Q: How does a small helical protein hold a surface that mixes charged side chains with exposed nonpolar ones? The target is an HxlR family transcriptional regulator from Streptomyces, and the binder is an 86-residue minibinder.

Target sequence: MTRSRAQDPNVCGVTAAIAVIDGKWKTSLLWLLESGPLRPGELRRRLPGLSEKVLTQTLREMTDDGLVHREVHDVLPPKTVYSLTGFGRDLAAALDPVAEWGHRRLELLREREAAS

Starting binder sequence: SDEDLLEDYLDYLRMEEDELLEFLRERYGDDNPEEALIGMTPEEYEEFFDRRFGGRLSDDERERLREFFREHEDELAEFWRRFLAQ

The two are predicted to dock like this:
Amino acid sequence: MTRSRAQDPNVCGVTAAIAVIDGKWKTSLLWLLESGPLRPGELRRRLPGLSEKVLTQTLREMTDDGLVHREVHDVLPPKTVYSLTGFGRDLAAALDPVAEWGHRRLELLREREAAS
Amino acid sequence: SDEDLLEDYLDYLRMEEDELLEFLRERYGDDNPEEALIGMTPEEYEEFFDRRFGGRLSDDERERLREFFREHEDELAEFWRRFLAQ
């Protein structure tokens, strides 16, 4: 464990995990990259409403947090590809049961709206 | 195909914003590097790419870069205006 997290004995592992995926787009990017490496344009096209600047910033943050790896191939034009690191794949897998719970919650909310 | 090439270059260039600004600061100093980026010339793009490839671009590759960035000069300026305003 890093010193900064270990210096607060009240920080739970769930809180630490949520901190690295906080923000609108990080979980979506994790899920998209789980299927394999993708170029920035492919990521943006699959996430409507994601601006070019926000994608850039989000990918930099995820790279800095060790979740994502950027590869640039030395060709013209340079080909940039993003992929999950092993740590990023571990996080994506750890989120599967959370996603299942969330989908069930959405179903319950739709049932409430239909009954009203 | 030319729009596919432009998109490939933009995919690379938007992630290199800091490096581009540093390159322009080396040429023009600290005054308005963002404005210099918006007005970046085909020859400046060529020089930037040649440096990133360690000076190994052929004369043909350099000419194709200049030609491509000349053809898309207005589109690139518009892209940077929008990108930097975000």

A: It has to pair charges that water competes for, while covering the nonpolar patches. Every structure and outcome here is computed, with nothing measured in a laboratory.

The target offers arginines at 39, 44, 60 and 70, a helical stretch carrying Glu52, Lys53 and Thr56, and a nonpolar loop from Val75 to Pro78. The binder's first helix runs across the site, while its third and fourth helices meet the loop and its tail reaches Lys53. Each step is compared with the baseline, the best design up to then.

Q: Does the binder's Phe83 to Tyr variant bind more tightly than the starting baseline?

A: No, just as tightly, by prediction. The ring in helix 4 still lies against the target's Glu52 and Lys53, and its hydroxyl adds a hydrogen bond to Thr56. Helix 1 loses some contacts, including the salt bridge from binder Arg14 to target Glu52, which may offset the gain. Phe83 stays.

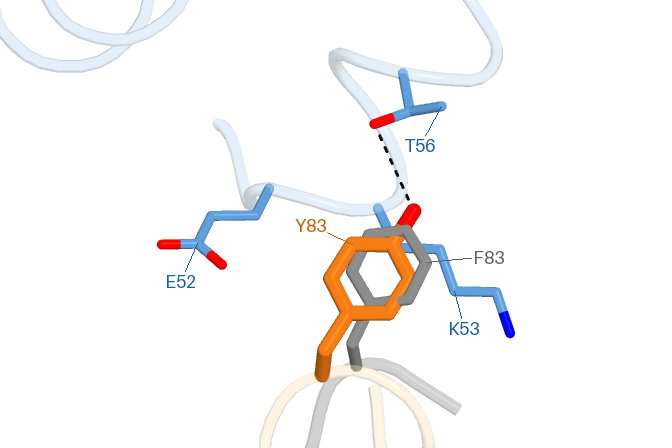
Phe83 to Tyr beside target Glu52, Lys53 and Thr56, with the old side chain gray, the new one orange and target residues blue. Dashes in these pictures mark polar contacts in a single prediction; the text counts only contacts that most of the models share.

Q: Tighter or looser after Tyr9 to Phe, Glu17 to Gln and Phe53 to Tyr together?

A: Far looser, the prediction says, and all are dropped. In the baseline, Tyr9 covers the target's Pro77 and Pro78, Glu17 grazes Lys53, and Phe53 in helix 3 meets Asp74, Leu76 and Pro78. The variant has no reliable bound arrangement, so there are no new contacts to show why such conservative mutations cost so much.

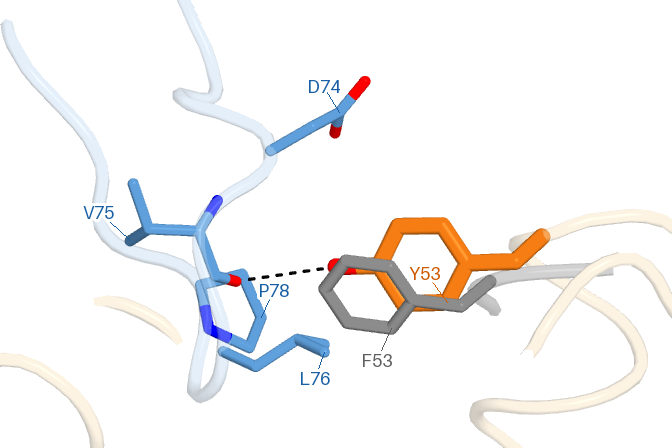
Phe53 to Tyr with target Asp74, Val75, Leu76 and Pro78.

Q: What is the expected effect of Arg14 to Ile with Asp18 to Glu, both in helix 1?

A: They are expected to enhance binding, and become the baseline. Arg14 pairs with the target's Glu52 but sits near the like-charged Arg44. Isoleucine gives up both attraction and repulsion and simply rests against Glu52. Asp18 scarcely reaches target Arg60, whereas glutamate, one carbon longer, forms a salt bridge with it. Either mutation could be responsible.

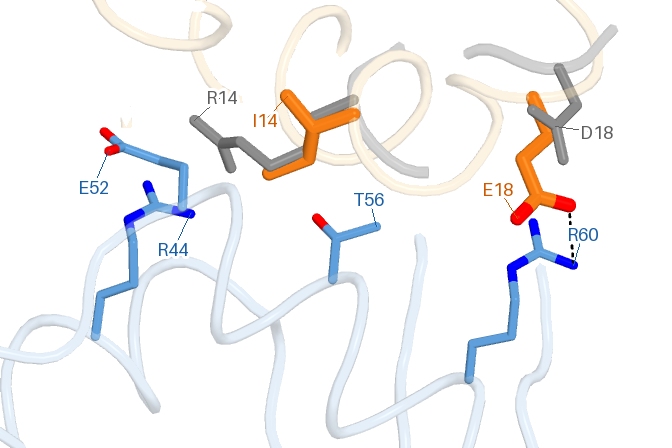
Arg14 to Ile and Asp18 to Glu with target Arg44, Glu52, Thr56 and Arg60.

Q: Does Tyr9 to Met strengthen the binder's hold?

A: No, predicted binding stays roughly where it is. Methionine covers the target's Pro77 and Pro78 as tyrosine does, suggesting that a flexible nonpolar chain can replace the ring against these prolines. The baseline keeps Tyr9.

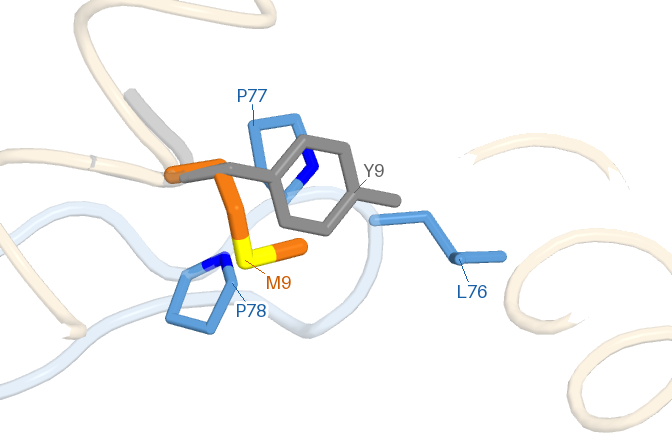
Tyr9 to Met beside target Leu76, Pro77 and Pro78.

Q: Do Leu57 to Lys and Phe79 to Tyr push affinity up or down?

A: Neither direction, it seems from the prediction, and neither is kept. Lysine, in a binder loop, retains leucine's contact with target Leu76 and adds a salt bridge to Asp74. Tyr79 in helix 4 settles against target Glu52, which phenylalanine only brushes. Exposed salt bridges often yield little because both charges are already well hydrated, and that may apply here.

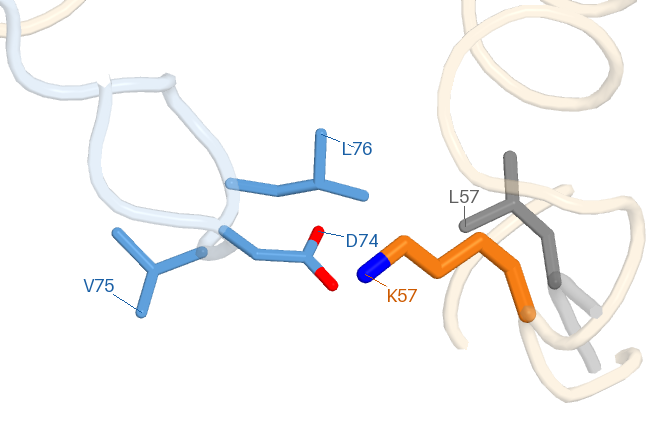
Leu57 to Lys with target Asp74, Val75 and Leu76.

Q: Does the Leu84 to Tyr variant bind more tightly than the baseline?

A: No, the computed binding is about equal. Near the end of helix 4, either side chain only skims the target's Lys53, so the larger ring seems to find nothing more to cover. Leu84 remains.

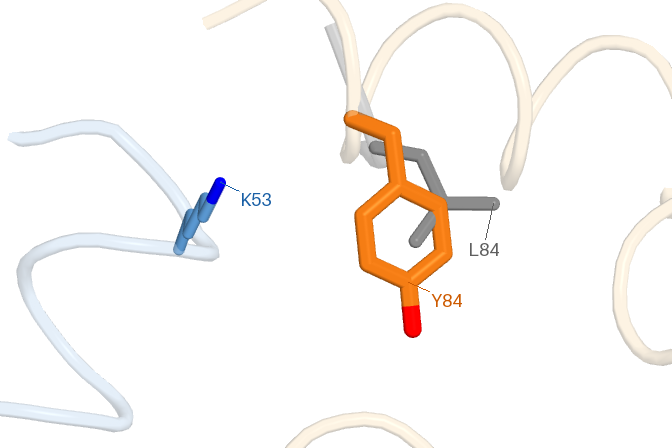
Leu84 to Tyr near target Lys53.

Q: Tighter or looser after Glu7 to Asp and Asp11 to Glu?

A: Neither, really, in the prediction. Shortening residue 7 loses its salt bridge to the target's Arg45. Lengthening residue 11 keeps contact with Pro40, moves its salt bridge from Arg44 to Arg39, and adds a hydrogen bond to the Gly41 backbone. These clustered arginines seem to offer the acids of helix 1 alternative partners. The baseline stands.

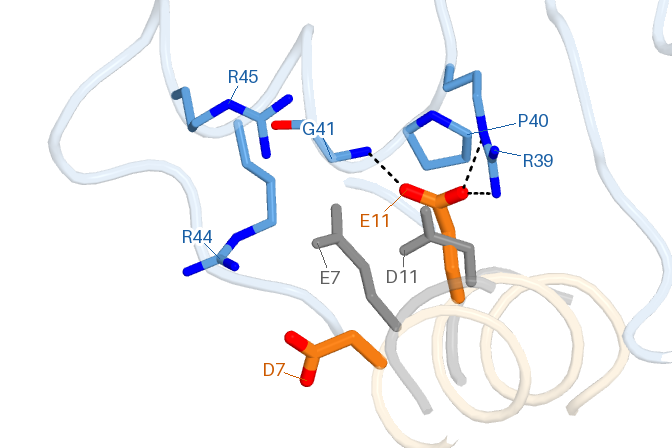
Glu7 to Asp and Asp11 to Glu with target Arg39, Pro40, Gly41, Arg44 and Arg45.

Q: What effect is expected from Phe83 to Leu with Gln86 to Phe?

A: They are expected to diminish binding, and are discarded. Leucine keeps the contact with target Lys53 but loses Glu52. The terminal Gln86 lies along Lys53 and hydrogen bonds to its backbone and to Ser51. A phenylalanine side chain cannot make those bonds and hardly meets Lys53. The tail probably loses its fit, though the binder's Glu18 also parts from Arg60, and neither mutation is tested alone.

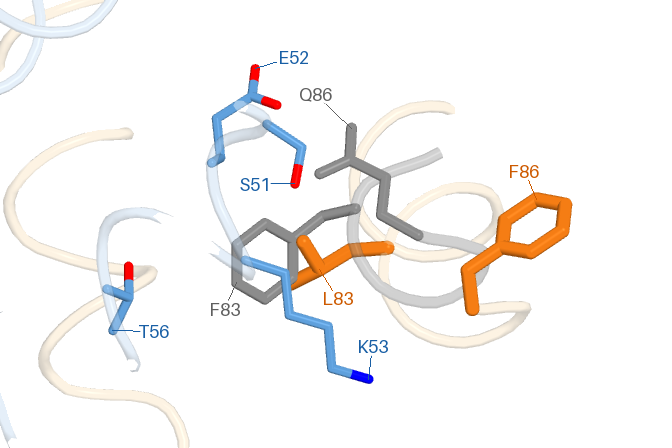
Phe83 to Leu and Gln86 to Phe with target Ser51, Glu52, Lys53 and Thr56.

Q: Does Glu7 to Trp strengthen the hold?

A: No, modelled binding is much the same. The salt bridge to target Arg45 gives way to a broad ring lying against Gly41, Arg44 and Glu52. The binder's Asp4 takes over Arg45, while its Asp11 leaves Arg44 for Tyr82. This looks like an even exchange, and Glu7 stays.

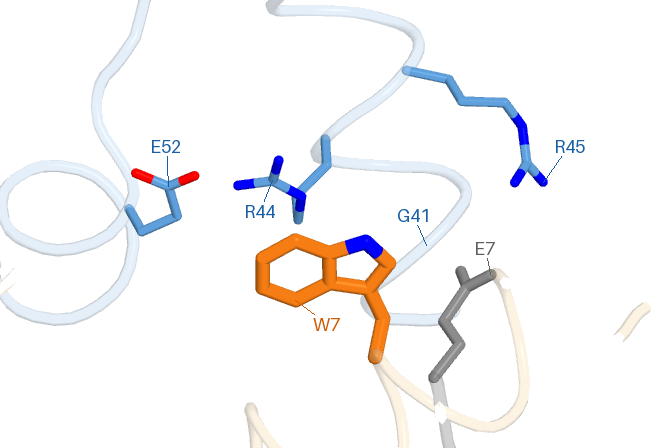
Glu7 to Trp among target Gly41, Arg44, Arg45 and Glu52.

Q: Does Leu84 to Val move affinity up or down?

A: Neither way, as computed. Valine, like leucine and tyrosine, makes only glancing contact with target Lys53, so size appears to matter little at this edge position. The mutation is not carried forward.

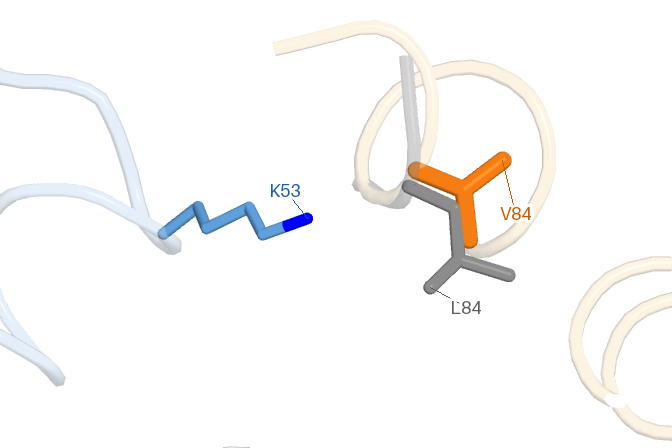
Leu84 to Val near target Lys53.

Q: With Asp11 to Leu, Ile14 to His and Phe53 to Ile, does the binder hold more tightly than the baseline?

A: No, it is predicted to bind far less tightly, with no dependable placement on the target. Leucine cannot reproduce Asp11's salt bridge to target Arg44, histidine changes the side chain facing Glu52, and isoleucine removes the ring that covers Leu76 and Pro78. Disturbing both helix 1 and the loop contact may be too much, but the blame cannot be divided. None is kept.

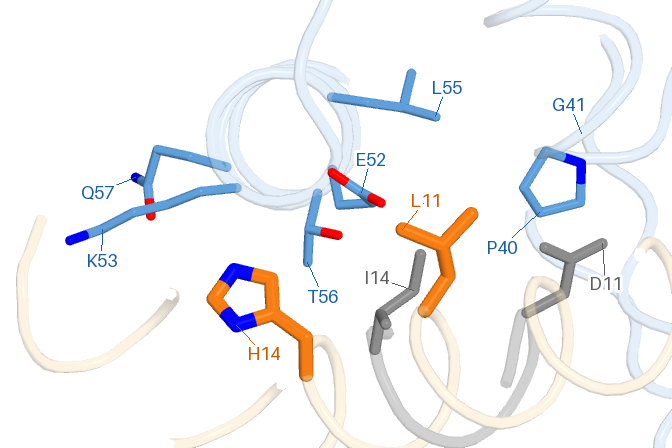
Asp11 to Leu and Ile14 to His with target residues including Pro40, Gly41, Glu52 and Thr56.

Q: Tighter or looser after Ile14 to Val, Met15 to Lys and Glu18 to Tyr?

A: Much looser, by prediction, so the baseline holds. Valine shortens the side chain touching target Glu52, and tyrosine removes the charge paired with Arg60. Met15 nestles among the target's Pro40, Leu55, Thr56 and Tyr82, and lysine would bring a positive charge there, near Arg60 and Arg70. That is a plausible cause, but no trustworthy complex emerges to check it against.

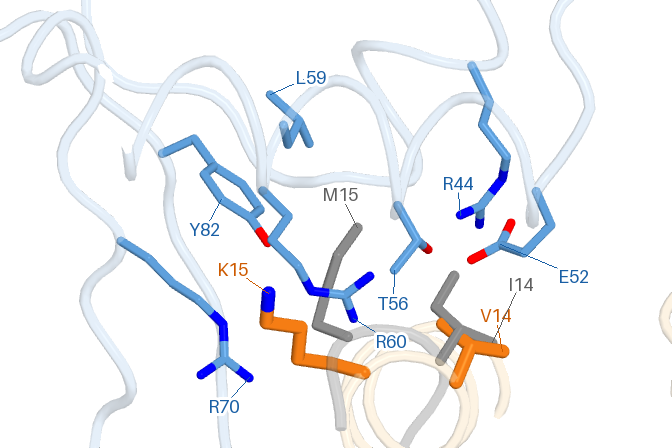
Ile14 to Val and Met15 to Lys with target residues including Glu52, Thr56, Arg60, Arg70 and Tyr82.

Q: What is the expected effect of Met15 to Tyr alone?

A: It is expected to enhance binding, and joins the baseline. Tyrosine keeps target Thr56, gives up Pro40, Leu55 and Tyr82, and lies against Arg60 and Arg70, with a backbone hydrogen bond to Arg60. An aromatic ring suits the long stems and flat charged ends of arginines, which may explain the gain. It comes even though binder Glu18 loses its salt bridge to Arg60.

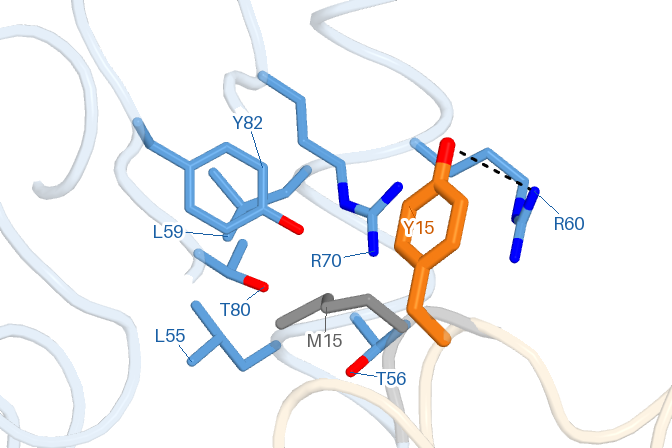
Met15 to Tyr with target residues including Thr56, Arg60, Arg70 and Tyr82.

Q: Do Leu5 to Ile, Ile14 to Arg and the binder's Arg52 to Gln strengthen its hold?

A: Yes, predicted binding strengthens, and all three enter the baseline. Ile5 meets target Pro77 as leucine does, and binder residue 52 has no lasting target contact in either form. Arg14 keeps isoleucine's contacts with target Glu52 and Thr56 and restores the salt bridge to Glu52, although Arg44 is again close. The binder's Tyr15 also gains Tyr82.

Position 14 has now changed in both directions within improved designs. Its best residue may depend on its neighbours, or the accompanying mutations may supply the gains.

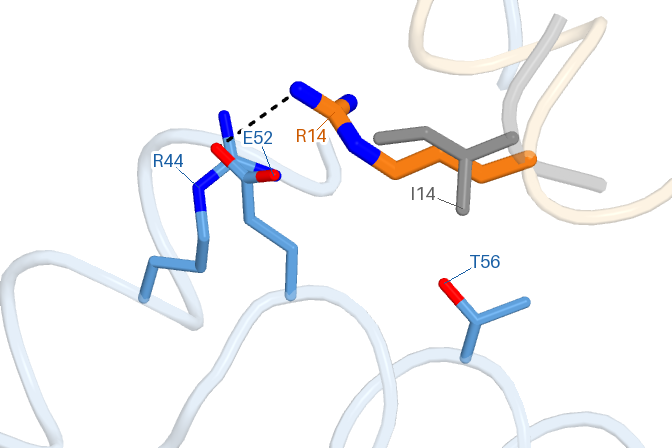
Ile14 to Arg with target Arg44, Glu52 and Thr56.

Q: Do Tyr15 to Asp and Glu34 to Gly push affinity up or down?

A: Down, and by a lot, in the prediction. Aspartate keeps the backbone hydrogen bond to target Arg60, forms a salt bridge with Arg70 and hydrogen bonds to Tyr82, but loses the ring's close fit against Thr56, Arg60 and Tyr82. Covering that surface probably matters more than matching its charge. Residue 34 is away from the interface, but glycine could destabilize helix 2 and share the blame. Both are dropped.

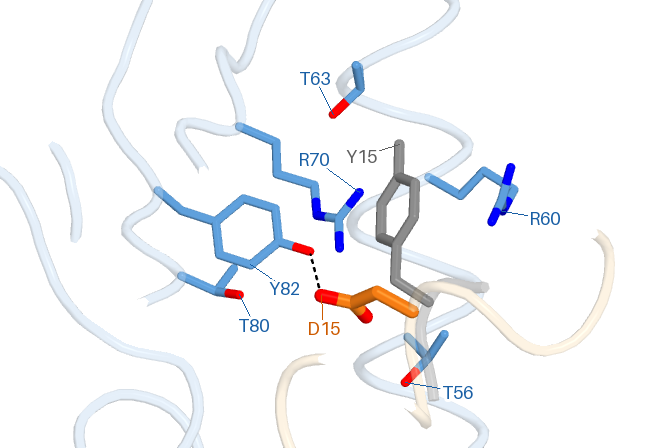
Tyr15 to Asp with target residues including Thr56, Arg60, Arg70 and Tyr82.

Q: Does the Glu7 to Ser variant bind more tightly than the baseline?

A: No, about as tightly, as modelled. Glu7 now pairs with target Arg44, which serine barely reaches. Together with the aspartate and tryptophan variants, this suggests that a salt bridge from position 7 is dispensable. The baseline is unchanged.

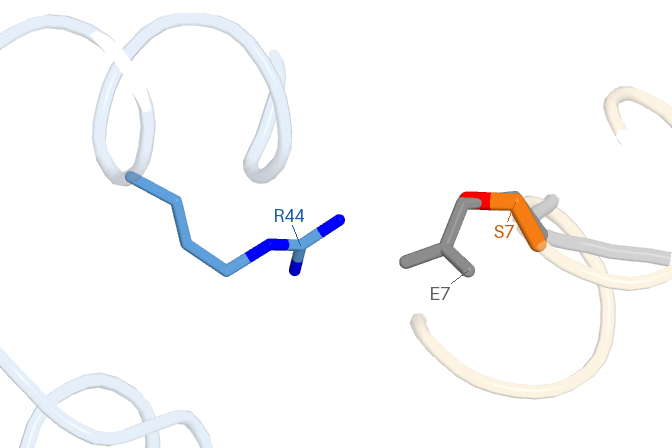
Glu7 to Ser near target Arg44.

Q: Tighter or looser after Arg14 to His, Phe49 to Tyr and Phe53 to Ala?

A: Far looser, the prediction indicates, and none is retained. Histidine touches target Lys53 and hydrogen bonds to Thr56, but loses Glu52. Tyr49 in helix 3 still covers Pro78, while alanine gives up Phe53's contact with Val75 and may leave a gap in the binder. Every variant altering Phe53 fares much worse, though always alongside other mutations.

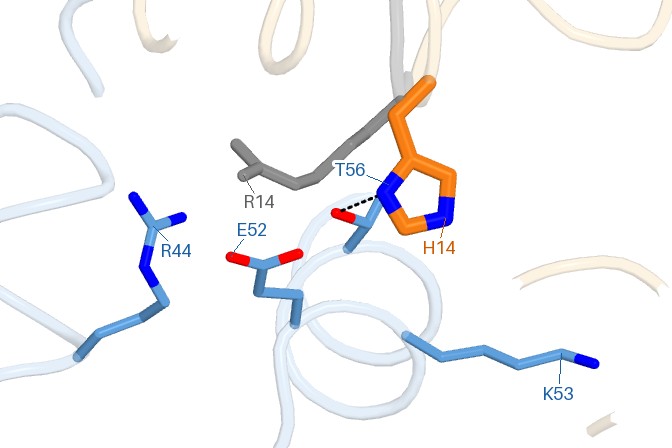
Arg14 to His with target Arg44, Glu52, Lys53 and Thr56.

Q: Which design comes out best overall?

A: The one carrying Leu5 to Ile, Met15 to Tyr, Asp18 to Glu and Arg52 to Gln, with Arg14 restored. It is predicted to bind far better than the start, with a confidently modelled interface.

Final binder sequence: SDEDILEDYLDYLRYEEEELLEFLRERYGDDNPEEALIGMTPEEYEEFFDRQFGGRLSDDERERLREFFREHEDELAEFWRRFLAQ

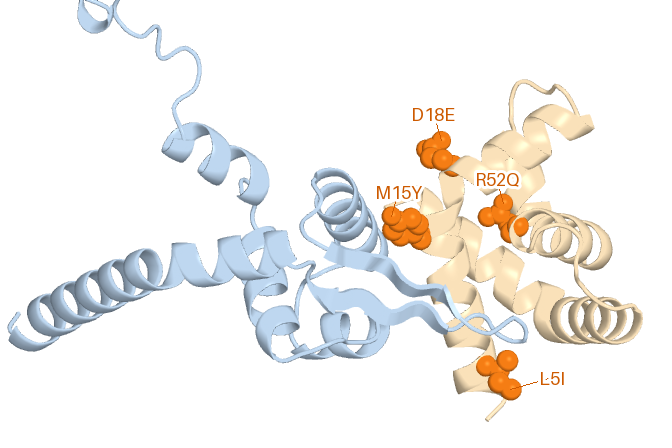
The whole final complex, with the target pale blue, the binder pale orange and side chains that differ from the start as orange spheres.

Q: What does this target want from a binder?

A: The predictions favor a large, uncharged side chain at binder position 15, with tyrosine the best tried, against target Thr56, Arg60, Arg70 and Tyr82. It is the only improvement traced to a single mutation. Nearby, the best design pairs Asp8, Asp11 and Glu16 with the target's Arg39, Arg44 and Arg70, and uses Arg14 to reach Glu52, where isoleucine also serves.

The target's Val75 to Pro78 loop is covered mainly by bulky nonpolar or aromatic side chains: binder Ile5, Tyr9, Tyr12, Phe49, Phe53, Leu57 and Leu65. At the tail, the predictions favor a ring at 83 and a hydrogen-bonding glutamine at 86, both meeting target Lys53. Binder positions 7 and 84 tolerate variety.

They argue against a charge at 15, histidine at 14, replacing Phe53, or losing Phe83 and Gln86 together, although each warning comes from combined mutations. An added salt bridge or hydrogen bond often brings no predicted gain, so the safer choice is to preserve close coverage of the surface.